Fitting a Two-Helix Minibinder to a Phage Tail Assembly Chaperone

A surface that mixes aromatic and aliphatic side chains with polar groups poses a chemical problem: a binder must cover the greasy parts without stranding the polar ones away from water. The target here, a Hyphomicrobiales phage tail assembly chaperone protein (E, or 41 or 14), presented such a surface. All structures and outcomes below came from computational prediction rather than measurement, and real binding may differ.

Target sequence: MAAWEDGKFKFHFDYEIEAHGEKVKEFVLREPNGADVISVGNPVQFDPISDPPRVLVDDKRMAAMISRLADVPPSSVAKLKPKDLISLGWHLTPFFMPV

Starting binder sequence: LSRPQRLMMEILAIIADVEEAHKGSDRVWRLIQEIFQRLAVLLIQGKEKEARQALEDFLKEAAQ

Each round made one mutation in the incumbent, the best design so far, and compared the two.

Round 1 made L7T in the binder's first helix, where the leucine had no stable contact with the target. Predicted affinity was higher, and the mutation was kept. The threonine made no lasting contact either, so the interface offered no direct explanation.

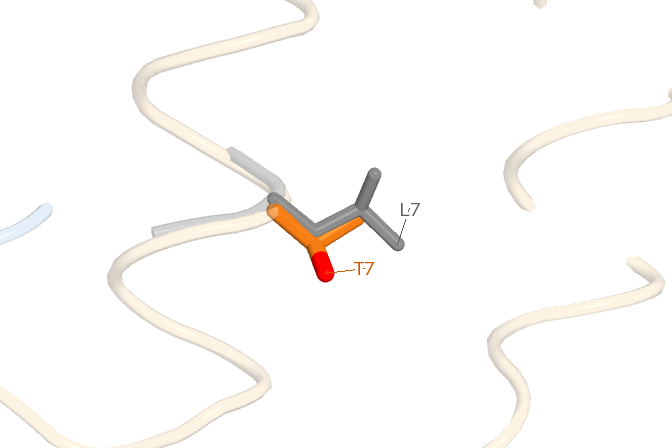
L7T is shown with the old side chain gray and the new one orange; target residues, blue in close-ups, are too distant to appear here. In every panel, a dashed line is a polar contact in that particular model; the text follows the consensus of the predictions, so the two can differ.

Round 2 tested W29D in the second helix, replacing a tryptophan that rested against target K83 and I86. Predicted binding was about the same, and the incumbent stayed. The aspartate formed a salt bridge with K83, but the I86 contact vanished and binder D26 lost its own bridge to that lysine. One ion pair had apparently replaced another.

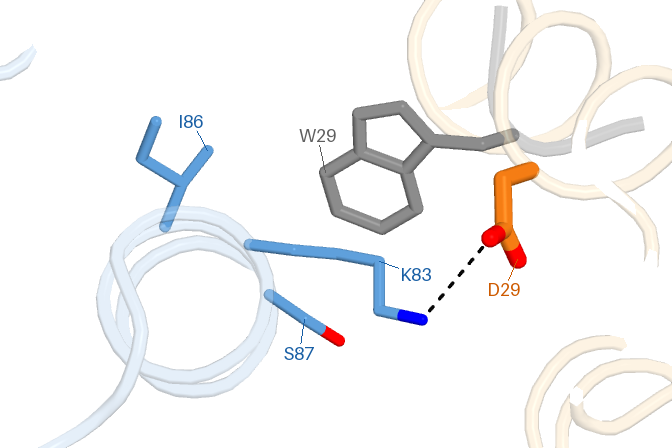
W29D is shown with target K83, I86 and S87.

In round 3, L39A shortened a second-helix leucine that had no regular partner on the target. The mutation was predicted to boost binding and was carried forward. The alanine also lacked a partner, but binder L12 gained contact with target W90 while binder A40 eased off target V55. A small shift in helix packing may have been responsible.

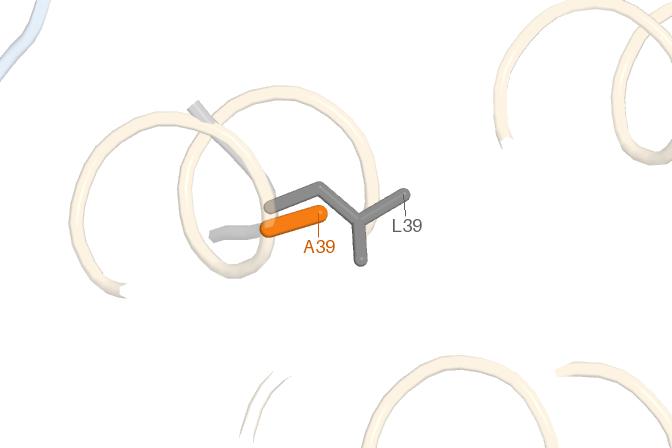
L39A is shown with no target residue near enough to draw.

Round 4 made D17E, lengthening a first-helix aspartate that grazed target M1. Predicted affinity hardly moved, and the aspartate was retained. The glutamate lay against M1, but contact with a chain end, often mobile, was probably worth little.

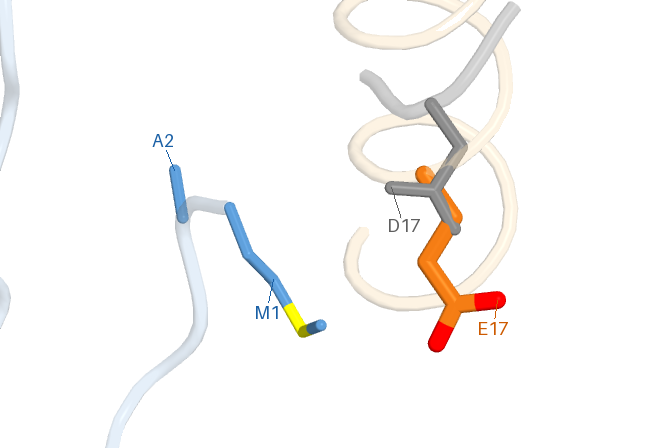
D17E is shown with target M1 and A2.

Round 5 tried W29Y, placing a smaller aromatic side chain where tryptophan touched target K83 and I86. Predicted binding held level, so the incumbent stood. The tyrosine kept only the K83 contact, suggesting, as aspartate had, that covering I86 added little.

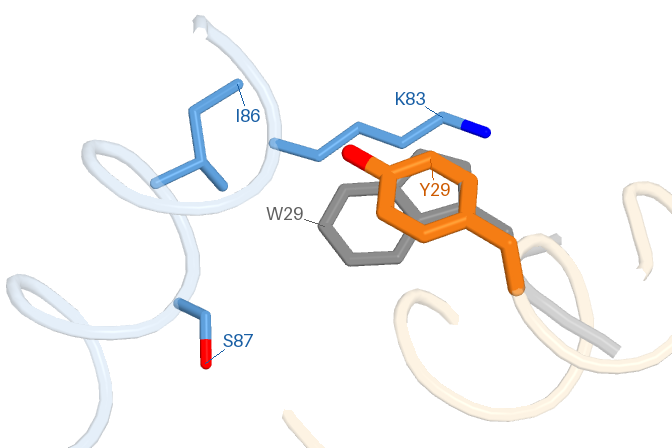
W29Y is shown with target K83, I86 and S87.

Round 6 introduced I44R late in the second helix, where isoleucine nestled among target F46, M97, P98 and V99. Predicted affinity was far lower, and the mutation was discarded. The arginine still touched F46 and P98 and hydrogen-bonded to the P98 backbone, but lost M97 and V99. That bond probably could not repay the lost packing and the cost of drawing a charge out of water into a nonpolar patch.

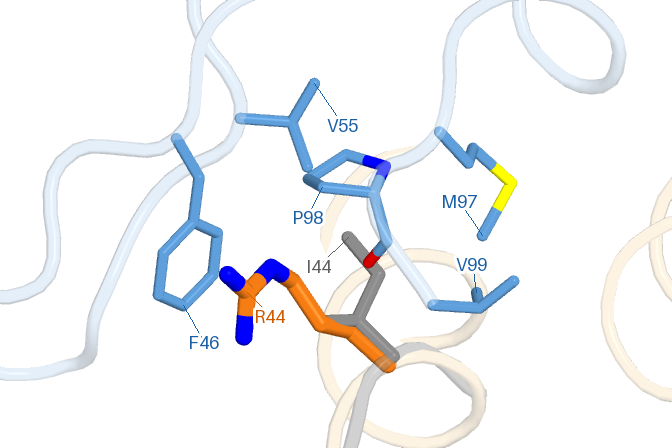
I44R is shown with target F46, V55, M97, P98 and V99.

Round 7 introduced F36R midway along the second helix, where phenylalanine lay against target V55, W90 and T93. This was predicted to boost binding, and the variant became the incumbent. The arginine touched target S87 and W90 and hydrogen-bonded to S87. Meanwhile, binder M8 reached W90 and binder I44 lost target M97. The site may have preferred a side chain that could meet the tryptophan while also offering polar groups.

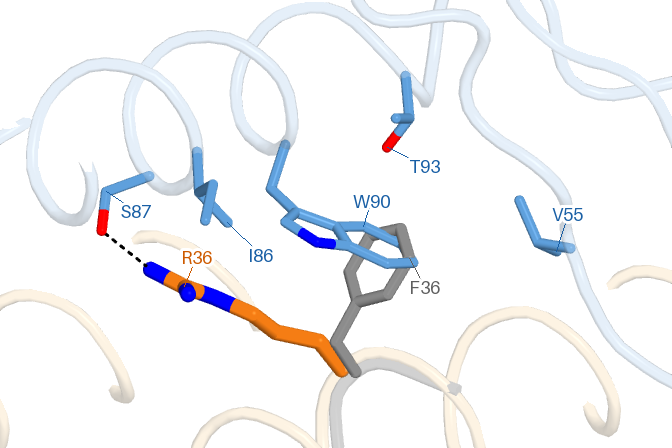
F36R is shown with target V55, I86, S87, W90 and T93.

In round 8, P4E replaced a proline that touched target V99 near the start of the first helix. Predicted affinity was similar, and the proline stayed. The glutamate preserved that contact, which evidently did not require a ring. Binder E20 also came near the like-charged target D14, with no apparent net penalty.

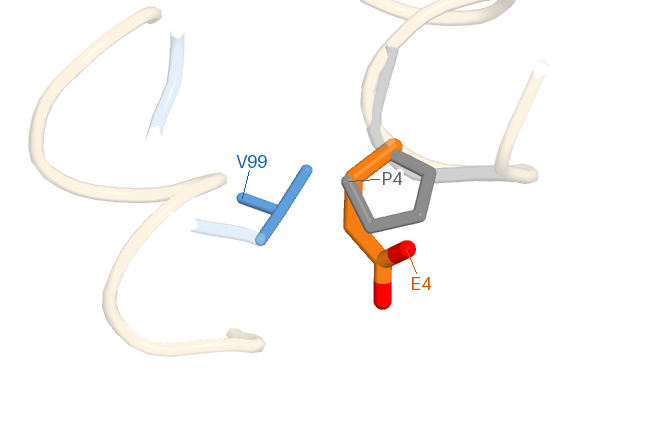
P4E is shown with target V99.

Round 9 repeated W29Y, now alongside binder R36, with the tryptophan still against target K83 and I86. Predicted binding was essentially unchanged, and the mutation was dropped. The tyrosine touched only K83, and binder D26 lost its salt bridge there, hinting that this ion pair was dispensable too.

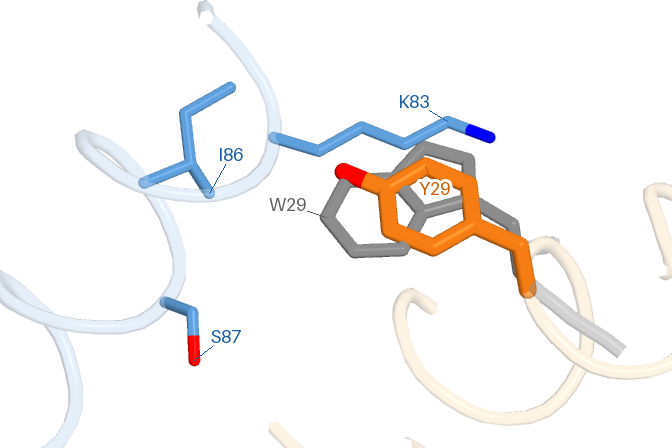
W29Y is shown with target K83, I86 and S87.

Round 10 made Q33H at a second-helix glutamine that brushed target I86 and W90. The variant matched the incumbent in predicted affinity and was set aside. The histidine held no persistent contact, and there had probably been little to lose.

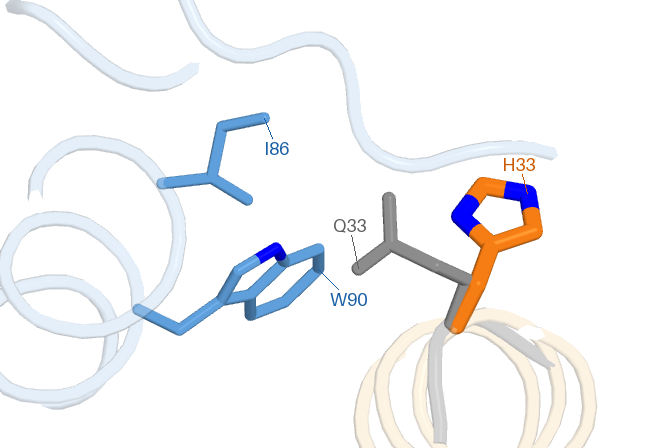
Q33H is shown with target I86 and W90.

Round 11 tested R36N, replacing the arginine that bonded to target S87 and leaned on target W90. Predicted binding was comparable, and arginine remained. The asparagine kept only W90, to which binder Q33 now hydrogen-bonded. Binder I44 regained target M97, while binder M8 and M9 lost target W90 and F95, respectively. Neither the charge nor the S87 bond thus seemed essential; the earlier gain may have come from exchanging phenylalanine for something polar.

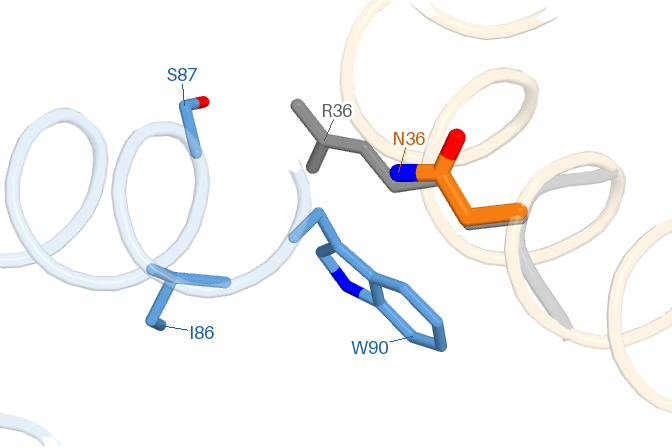
R36N is shown with target I86, S87 and W90.

In round 12, M8S trimmed a first-helix methionine that spanned target W90, P94 and M97. Predicted affinity changed little, leaving the incumbent in place. The serine still met P94 and M97, so reaching W90 from here appeared optional.

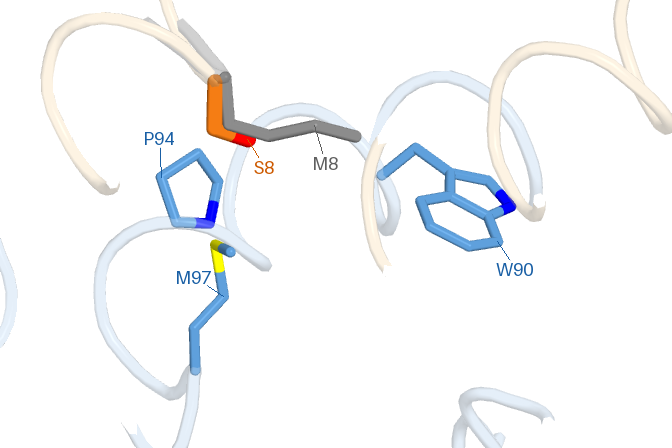
M8S is shown with target W90, P94 and M97.

Round 13 made S2I in the binder's opening loop, where serine skimmed target V99. No real change in binding was predicted, and serine was kept. The isoleucine settled against V99, and binder I44 regained target M97. Extra packing from a loop may have been too loose to matter.

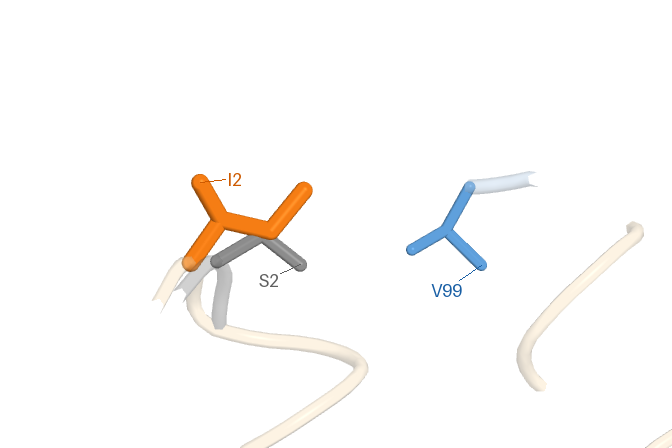
S2I is shown with target V99.

Round 14 tried D17P at the first-helix aspartate, which had no sustained target contact in this incumbent. Predicted affinity stayed level, and the mutation was not adopted. The proline likewise found no partner. Proline usually strains a helix, and the contacts did not explain why it was tolerated.

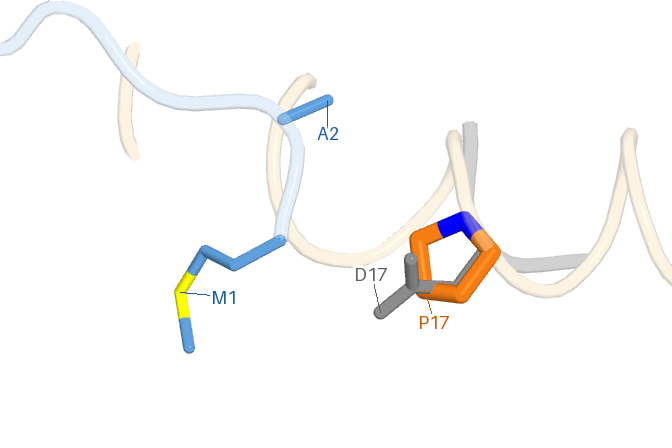
D17P is shown with target M1 and A2.

In round 15, Q37F replaced a second-helix glutamine that touched target V55 and W90 and hydrogen-bonded to the V55 backbone. It was predicted neither to boost nor to diminish binding, so glutamine stayed. The ring kept both neighbors without the bond, and binder V41 lost target F46. Added nonpolar surface may have offset these losses.

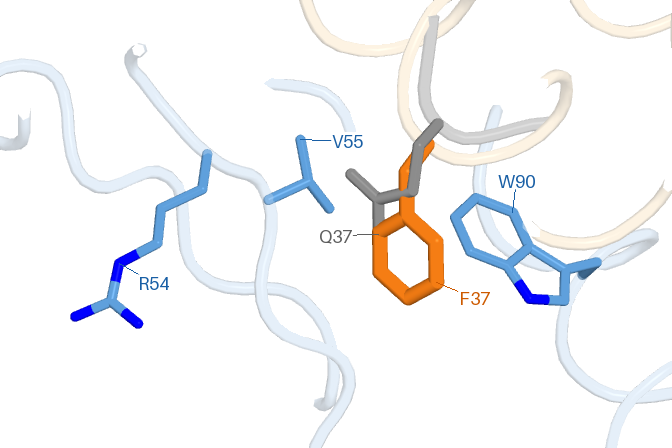
Q37F is shown with target R54, V55 and W90.

Round 16 made A40T, enlarging a second-helix alanine in glancing contact with target V55, W90 and M97. Predicted affinity was much the same, and the incumbent held. The threonine pressed against V55 and M97 while binder M8 lost W90, plausibly an even trade.

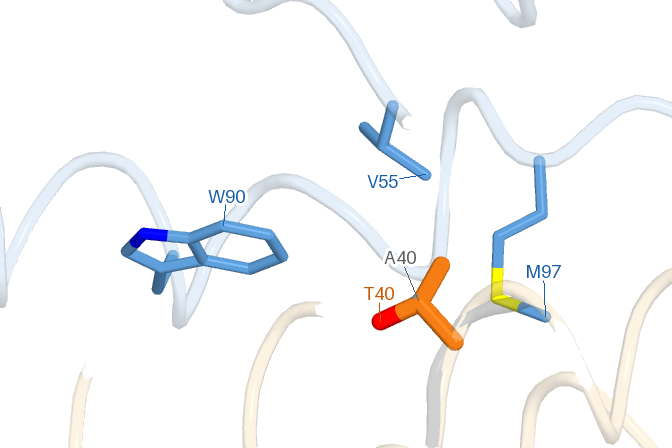
A40T is shown with target V55, W90 and M97.

Round 17 tested D17N, neutralizing the first-helix aspartate that lacked a firm target contact. Predicted binding did not shift appreciably, and aspartate remained. The asparagine only grazed target M1. Like glutamate and proline, it suggested that this position contributed little.

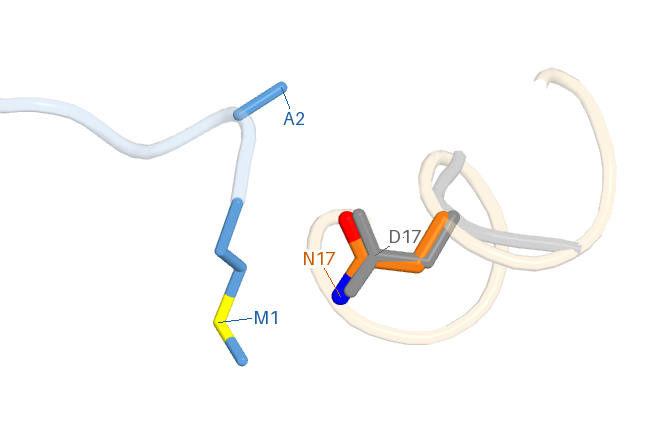
D17N is shown with target M1 and A2.

Round 18 made L1H at the binder's amino terminus, where leucine rested on target F95. Predicted affinity was about equal, and leucine was retained. The histidine kept F95 and hydrogen-bonded to target E31, while binder I44 regained target M97 and binder Q5 lost target V99. Competition from water may have limited the new bond's value.

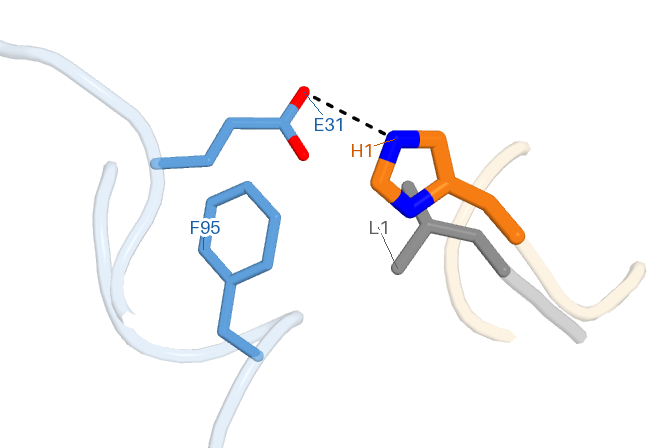
L1H is shown with target E31 and F95.

The best design overall carried L7T+F36R+L39A, and its predicted affinity was far higher than that of the start, with a confidently modelled interface.

Final binder sequence: LSRPQRTMMEILAIIADVEEAHKGSDRVWRLIQEIRQRAAVLLIQGKEKEARQALEDFLKEAAQ

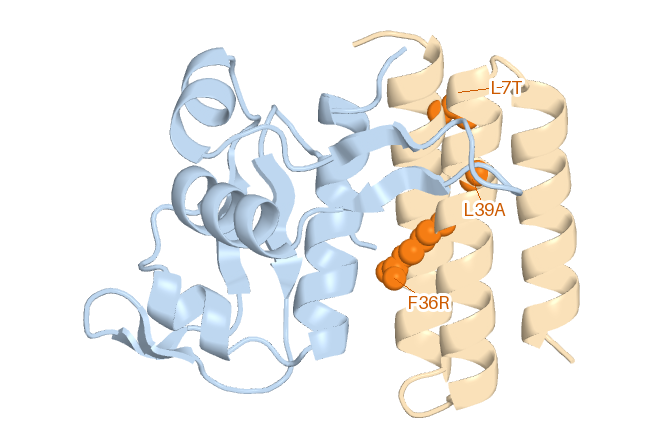
The final complex is shown with the target pale blue, the binder pale orange and the side chains that differ from the start as orange spheres.

The predictions favored a binder with nonpolar packing and well-placed polar groups. The clearest preference was at binder position 44, where isoleucine met target F46, P98 and V99 and arginine was the substitution to avoid. At binder position 36, beside target W90, they favored a polar residue, arginine or asparagine, over phenylalanine. Away from the interface, threonine at binder position 7 and alanine at 39 were preferred to leucine.

Binder Q5, M9 and L12 covered the target surface around P94, binder V41 met target F46, P53 and R54, and binder E19 and K23 paired with target S87 and D14, although none of these positions was varied. Binder positions 8, 29 and 37 also lined the interface but accepted quite different side chains. Added contacts at the rim, from binder positions 1, 2 and 17, brought no predicted advantage.